Interviewer: The target is aminodeoxychorismate/anthranilate synthase component II from a Bacteroidota bacterium.

Target sequence: MLLLIDNYDSFTYNLSDYFYQLEQEQLIIRNDEKDAEELSAFNFSGIVLSPGPGTPQNSGNLMKIIEYWHEKVPILGICLGHQALGCYFGAKLIKTHFPMHGKISETELKKHPMWNDIPNKINVCRYHSLAIDISKCNNITQTAVCSNDNINMAFAHKYLPIWGIQFHPEAILTEYGLQILKNWLNAFILHKK

Starting nanobody, numbered sequentially: QVQLVESGGGSVQAGGSLRLSCAASGSLDDFYELAWFRQAPGKGREGVAVIGGEIIFRDAVKGRFTISQDNAKNTLYLQMNSLKPEDTAMYYCAARLKRKHLPGPKNKKPSIYWGQGTQVTVSS

A model of the two together, with the target as the first chain:
């Protein structure tokens, strides 16, 4: 069973629906409903951190959940969740010069298992005014970038089963969104040893 | 069962306009996202515009196309102005359903429904 942390996102059901199509049962909890210790009563196979408004630090229990769980289960962070994971591992939260309140961007995908069966350039939906600078992070590697503004669009932790994605794989206009989620499940949930 | 039926396609000269319609079998309030896609011969299907949390356009059509909905008629529209030959494609309506109950892991019904498409041809 996955834990889906809902950061009060308008599209959390789109994300949840994709995981149900991939045969994953989910517990959906808002970021302020339960603390990390209350959640420890459950046996999660992985945690998904949703998009949401605001900053990682002002998102209820989000950062404390990451602190407690980051060495216990696989974690996937999307948009706000990507920013929260990045910041937890030392990334700097930055403001974009051109806020992305709904834009389709071409994104370059680096060679990595998170992009299995996906072309090296795809069009993705972006809904963010904040991003992360991971240039000084030793433990996470950039796996995607938007070439037009050089914003980090995805990362993978070098040692932990933790991925972050700045764009919205759950949006109807994001190419290969379902396959990206399937790649995370195949890497860490369905075939882990 | 959700049905989406496109109409309004046709042939126009470059610089012309067309208005595509997508009639839904139920209320448009039943959907999280209402979108138009297109597919040119020999190419993959690509997103054109969506109404969701915000209205989004592909850069190639921004400023020329408008997406709107009429909830009384349960119809999604794509107004296409200043048409170019590269806009020639089969245009598809798509909608993501708001589910009352999520399917179980073994009963995965699609949440995205597609129309049959309407052809738009823009000549030089």
């Amino acid at each position: 069973m996955l834990l889906l942390i809902d950061n009060y996102d308008s599209f959390t059901y789109n994300l949840s629906d994709y995981f149900y199509q991939l045969e994953q049962e989910q517990l959906i909890i808002r970021n302020d409903e339960k603390d990390a210790e209350e959640l420890s009563a459950f046996n999660f196979s992985g945690i998904v951190l949703s998009p949401g408004p605001g900053t990682p630090q002002n998102s209820g229990n989000l950062m404390k959940i990451i602190e407690y769980w980051h060495e216990k289960v696989p974690i996937l962070g999307i948009c706000l969740g990507h920013q929260a994971l990045g910041c937890y591992f030392g990334a700097k939260l930055i403001k974009t010069h051109f806020p992305m309140h709904g834009k389709i961007s071409e994104t370059e995908l680096k060679k990595h298992p998170m992009w299995n069966d996906i072309p090296n350039k795809i069009n993705v939906c972006r809904y963010h005014s904040l991003a992360i600078d991971i240039s000084k992070c030793n433990n996470i590697t950039q796996t995607a970038v938007c070439s037009n503004d050089n914003i980090n669009m995805a990362f993978a932790h070098k040692y932990l089963p933790i991925w972050g994605i700045q764009f919205h794989p759950e949006a109807i206009l994001t190419e290969y969104g379902l396959q990206i989620l399937k790649n995370w499940l195949n890497a860490f949930i369905l075939h882990k040893k | 069962q959700v049905q989406l039926v496109e109409s309004g396609g046709g042939s126009v000269q470059a610089g012309g306009s067309l208005r595509l319609s997508c009639a839904a079998s139920g209320s448009l309030d039943d959907f999280y996202e209402l979108a138009w896609f297109r597919q040119a011969p020999g190419k993959g299907r690509e997103g054109v515009a969506v109404i969701g949390g915000e209205i989004i356009f592909r850069d190639a059509v921004k400023g020329r196309f408008t997406i709107s909905q009429d909830n009384a008629k349960n119809t999604l529209y794509l107004q296409m102005n200043s048409l170019k030959p590269e806009d020639t494609a089969m245009y598809y309506c798509a909608a993501r359903l708001k589910r009352k109950h999520l399917p179980g892991p073994k009963n995965k019904k699609p949440s995205i429904y597609w129309g049959q498409g309407t052809q738009v041809t823009v000549s030089s």

Designer: Every structure and effect here comes from a prediction model, with no binding measured.

Interviewer: The first mutant is G53L+G104S+P105R+N107D. In the binder's CDR2, G53 grazes target F11. In CDR3, G104 grazes target Y20, P105 rests against target E25, and N107 has no lasting contact. Does this sacrifice predicted binding strength?

Designer: No, predicted strength improves, and this becomes the template. L53 lies against target F11 and Y127, and R105 forms a salt bridge with target E25, while S104 and D107 make no lasting contact. Covering aromatic rings and pairing charges may both help, though neither is isolated.

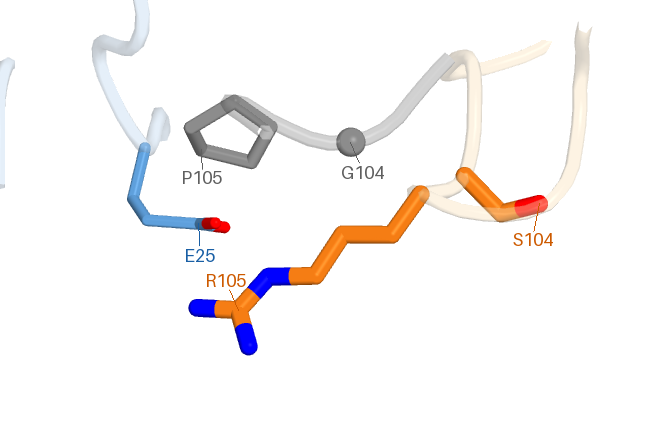
P105R and G104S near target E25, with old side chains gray, new ones orange and target residues blue. The close-ups each come from a single predicted structure, whose polar contacts are dashed; a bond that most other predictions lack is treated as absent in the text.

Interviewer: Next is V50F+K98L+L102V. Binder V50, in CDR2, touches target L173. In CDR3, K98 is free and L102 touches target I28. Does modelled binding survive intact?

Designer: No, it weakens greatly. F50 reaches target I172 as well as L173, but binder A35 loses I172. V102 trades target I28 for Y13 and Y20, and L98 skims target N14. The bulky ring may crowd a snug patch.

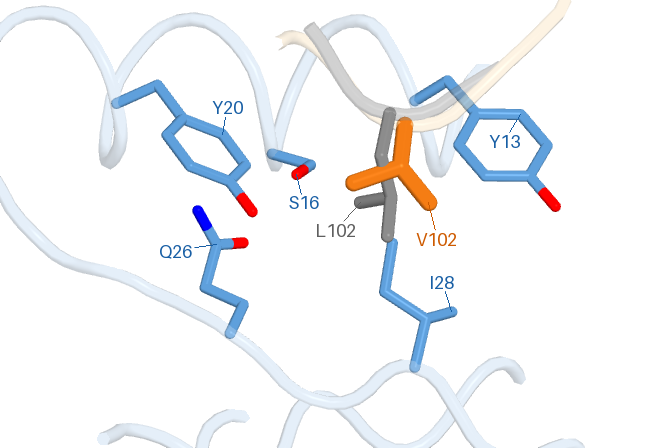
L102V among target Y13, S16, Y20, Q26 and I28.

Interviewer: In CDR1, binder E33 touches target A171 and I172 and hydrogen-bonds to the I172 backbone. Binder K100 grazes target Y13. True or false: with E33D+K100R, predicted binding falls below the template's.

Designer: True, far below. D33 still touches target I172 but loses the hydrogen bond and A171, and R100 has no stable partner. Aspartate is one carbon shorter, so it probably cannot reach that backbone.

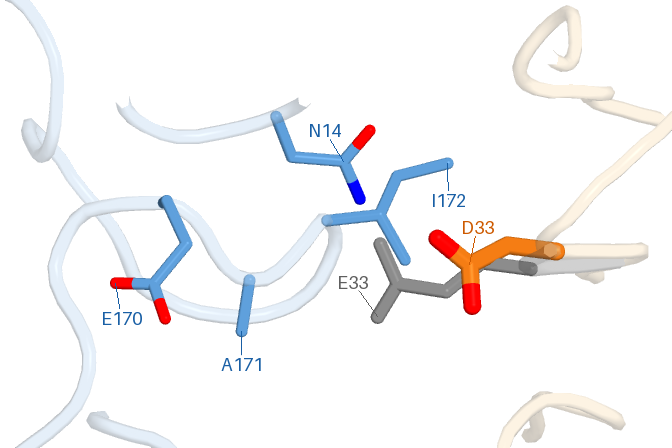
E33D beside target N14, E170, A171 and I172.

Interviewer: Binder I56, in CDR2, lies across target G102, K103, I104 and Y127, and binder K98 is free. How does I56M+K98Q compare with the template?

Designer: It is predicted to bind about equally, so the template stays. M56 keeps those partners and adds target C125, while Q98 only brushes target N14. Either hydrophobic side chain seems to suit position 56.

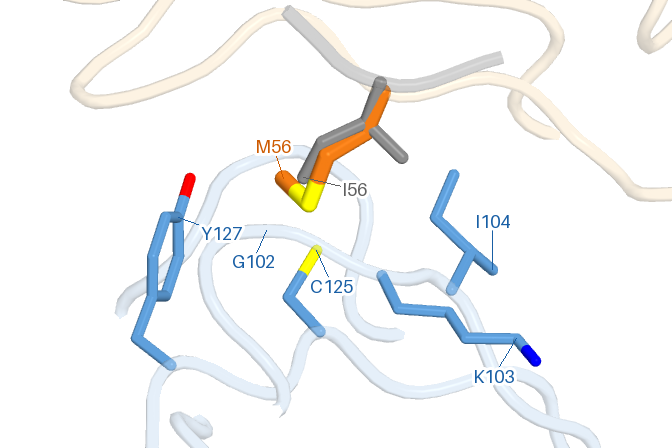
I56M against target G102, K103, I104, C125 and Y127.

Interviewer: Binder K100 grazes target Y13, and I112, late in CDR3, touches target I172. Is K100R+I112Y a favourable change?

Designer: No, it is predicted to be unfavourable. R100 still grazes target Y13. Y112 keeps target I172 and hydrogen-bonds to target Y18, but binder R96 loses its own bond to Y18. The tyrosine may be displacing an interaction more than adding one.

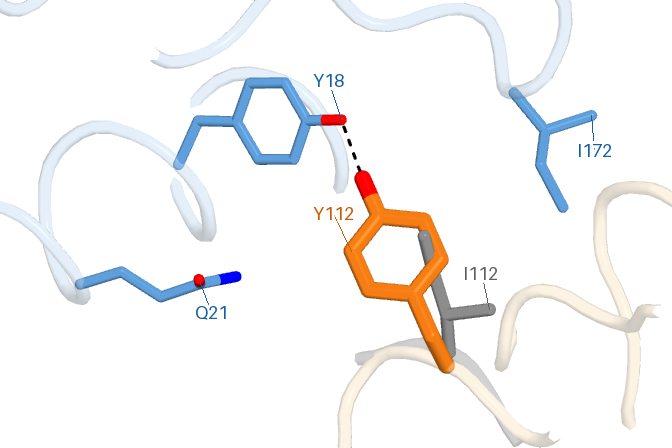
I112Y near target Y18, Q21 and I172.

Interviewer: Binder L53 covers target F11 and Y127, L102 touches target I28, and S111 hydrogen-bonds to target D17. Say whether L53N+L102I+S111T raises predicted binding.

Designer: It doesn't; it lowers it. I102 adds target Y20 and T111 adds a hydrogen bond to target Q21, but N53 loses target Y127. A polar amide probably covers the two rings less well than leucine.

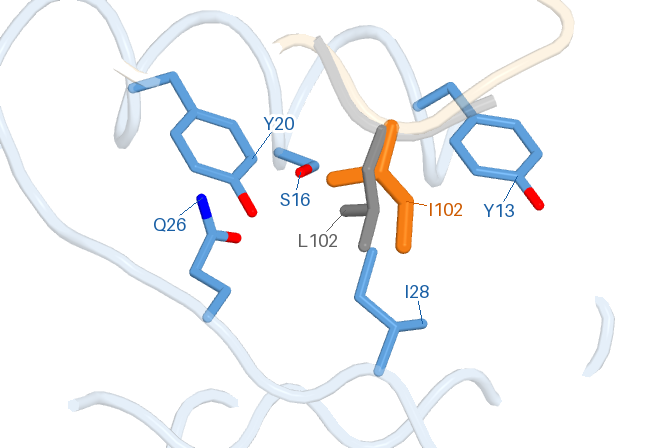
L102I among target Y13, S16, Y20, Q26 and I28.

Interviewer: Now E33F+R99N+P103F+S111Y. Binder E33 bonds to the target's I172 backbone. In CDR3, R99 touches target Y13 and salt-bridges target D17, P103 meets target Y20, and S111 bonds to D17. Does this cost binding strength?

Designer: Yes, a great deal of predicted strength. The model cannot place this binder reliably, so its contacts are unknown. Replacing three polar anchors while adding three rings plausibly spoils the fit.

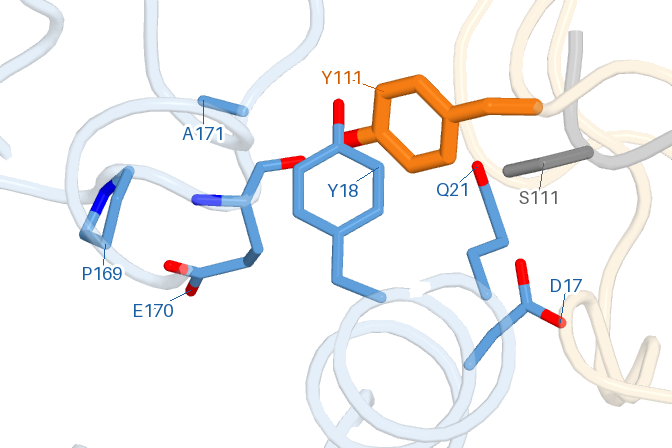
S111Y laid onto the template's pose, near target D17, Y18, Q21 and E170.

Interviewer: Binder Y32, in CDR1, touches target F11 and N14. Binder L97 grazes that N14, S111 bonds to target D17, and I112 touches target I172. Does binding survive Y32R+L97F+S111N+I112L?

Designer: Yes, it is predicted to stay about level, and the template is unchanged. R32 keeps target F11, N111 still bonds to target D17, L112 keeps target I172, and F97 has no regular partner. Preserving those main contacts may be enough.

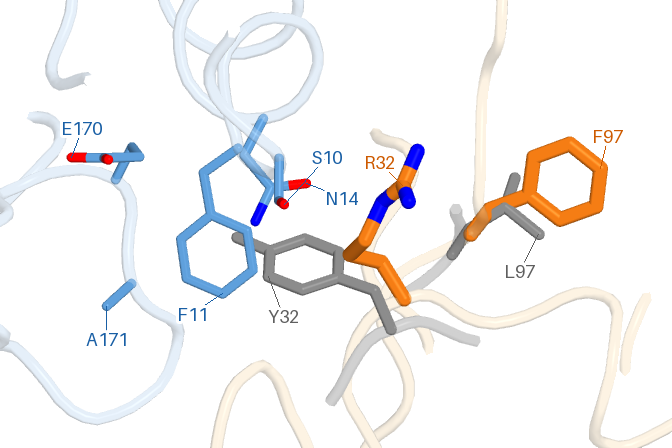
Y32R and L97F near target S10, F11, N14, E170 and A171.

Interviewer: Binder E33 bonds to the target's I172 backbone, and D59, in CDR2, grazes target K103. Binder R96, in CDR3, bonds to target Y18 and the E170 backbone, and R99 pairs with target D17. True or false: E33L+D59G+R96Y+R99K binds less well than the template.

Designer: True, far less well in the prediction, with no trustworthy placement. Leucine cannot make glutamate's hydrogen bond, and tyrosine may not fit where arginine does, but the blame cannot be apportioned.

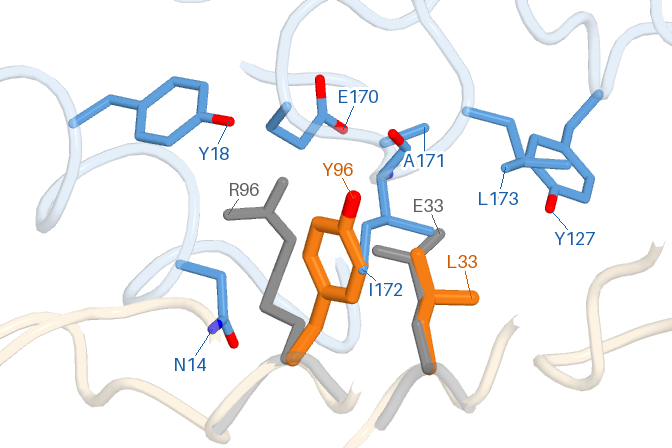
R96Y and E33L laid onto the template's pose, near target N14, Y18, E170 and I172.

Interviewer: Binder R58, in CDR2, grazes target I104. In CDR3, H101 grazes target Y13 and P103 touches target Y20. Describe how R58V+H101Y+P103R compares.

Designer: It is predicted to bind more tightly and becomes the template. V58 settles against target I104, while Y101 still only skims target Y13. R103 keeps target Y20 and adds a salt bridge to target D17. Both the hydrophobic match and the charge pair could contribute.

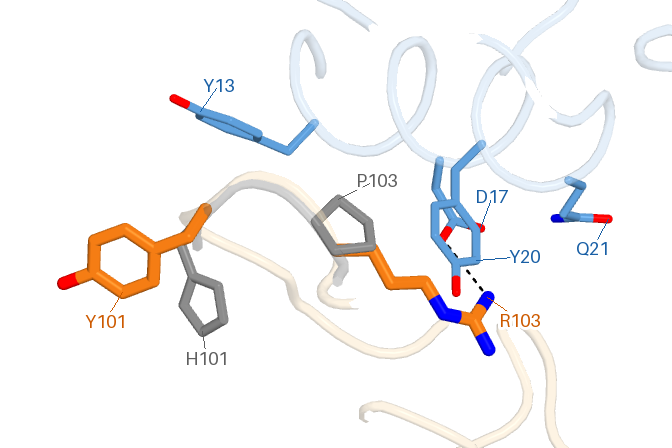
P103R and H101Y near target Y13, D17, Y20 and Q21.

Interviewer: Binder F57, in CDR2, grazes target I104, and R103 holds target D17 and Y20. Is F57Y+R103Q favourable?

Designer: No, the prediction is weaker binding. Y57 makes no lasting contact, Q103 loses the salt bridge and only brushes target Y20, and binder L102 leaves target Q26 and I28. The positive charge may help hold this loop down.

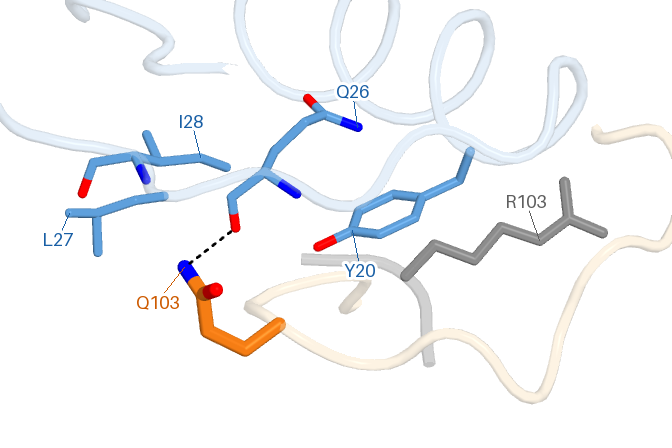
R103Q near target Y20, Q26, L27 and I28.

Interviewer: Binder Y32 touches target F11 and N14, and V58 touches target I104. Does Y32I+V58I raise binding?

Designer: It does in the model, and it becomes the template. I32 keeps only target F11, and I58 stays on target I104. No new contact explains the gain, though isoleucine may fit these hydrophobic spots more closely.

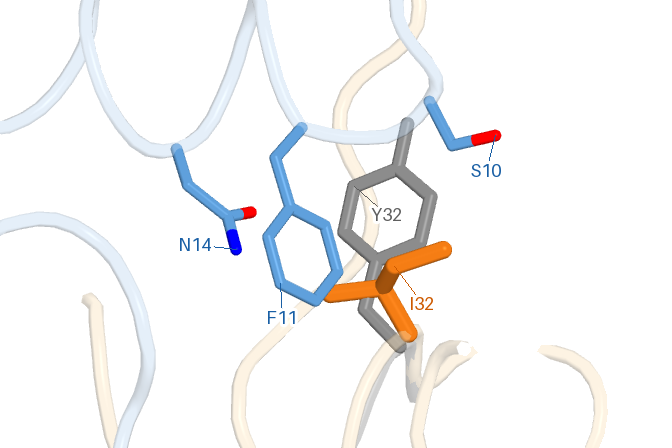
Y32I beside target S10, F11 and N14.

Interviewer: Binder I32 rests on target F11, and R103 engages target D17 and Y20. Does I32L+R103Y sacrifice strength?

Designer: Yes, predicted strength drops sharply. L32 adds target N14, while binder E33 loses its bond to that residue. Y103 merely skims target Y13, S16 and Y20. As with glutamine, the lost salt bridge is a likely contributor.

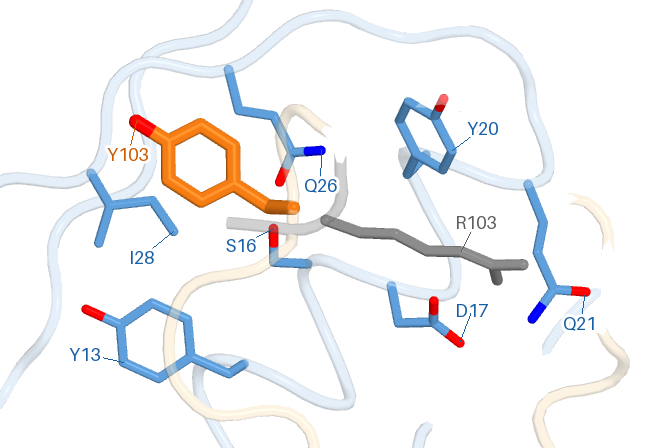
R103Y near target Y13, S16, D17 and Y20.

Interviewer: Binder R96 touches target N14 and bonds to target Y18 and the E170 backbone. Binder Y101 grazes target Y13. Does binding come through R96Q+Y101E intact?

Designer: Yes, predicted binding is about the same, so the template stays. Q96 keeps the bond to target E170 and swaps target Y18 for a bond to N14, while E101 still skims target Y13. Hydrogen bonding seems to matter more than charge at binder position 96.

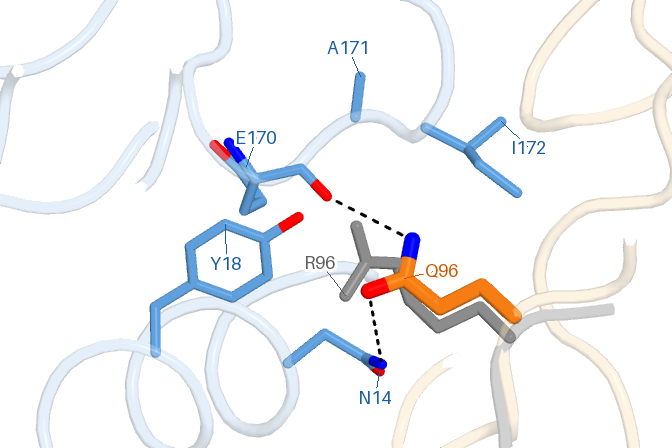
R96Q among target N14, Y18, E170, A171 and I172.

Interviewer: Binder L53 covers target F11 and Y127, and the S104 backbone bonds to target Y20. True or false: L53A+S104D binds less well than the template.

Designer: True, the predicted loss is large. A53 no longer reaches target Y127, D104 loses the bond to target Y20, and binder R103 loses its salt bridge. Alanine is probably too small, and the added negative charge may unsettle the loop near target D17.

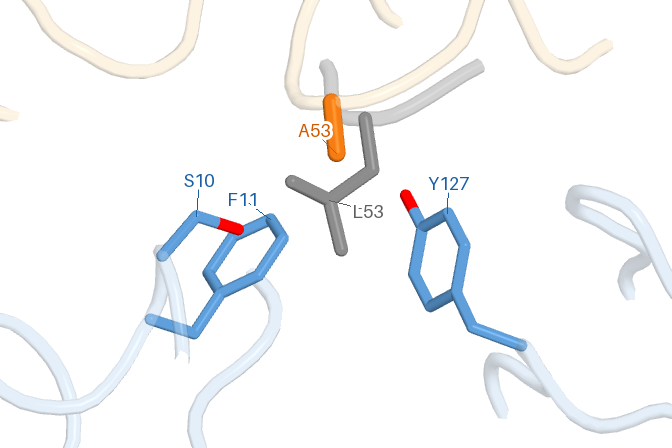
L53A near target S10, F11 and Y127.

Interviewer: Which design is best overall?

Designer: The one carrying Y32I+G53L+R58I+H101Y+P103R+G104S+P105R+N107D. It has a confidently modelled interface and is predicted to bind far better than the start.

Final sequence: QVQLVESGGGSVQAGGSLRLSCAASGSLDDFIELAWFRQAPGKGREGVAVIGLEIIFIDAVKGRFTISQDNAKNTLYLQMNSLKPEDTAMYYCAARLKRKYLRSRKDKKPSIYWGQGTQVTVSS

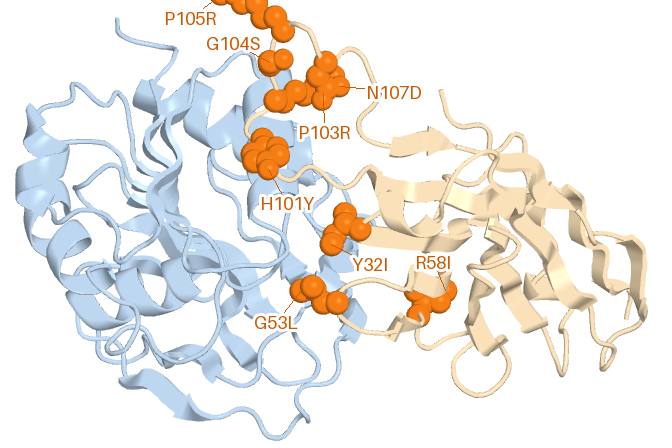
The final complex, with the target pale blue, the binder pale orange and side chains that differ from the start as orange spheres.

Interviewer: What does this target want from a binder?

Designer: The predictions favour hydrophobic cover: binder I32 and L53 on target F11, L53 and I56 on target Y127, I56 and I58 on target I104, and L102 on target I28. Binder A35, F37, V50 and I112 surround target I172 and L173.

They also favour polar anchors: binder E33 reaching the target's I172 backbone, arginine or glutamine at binder 96 bonding to the target's E170 backbone, and binder R99, R103 and S111 engaging target D17.

They disfavour mutants that replace binder E33, shrink L53 or make it polar, remove the charge at 103, or put aromatic rings at 50 or 112. Every mutant combines substitutions, so each of these preferences remains an inference.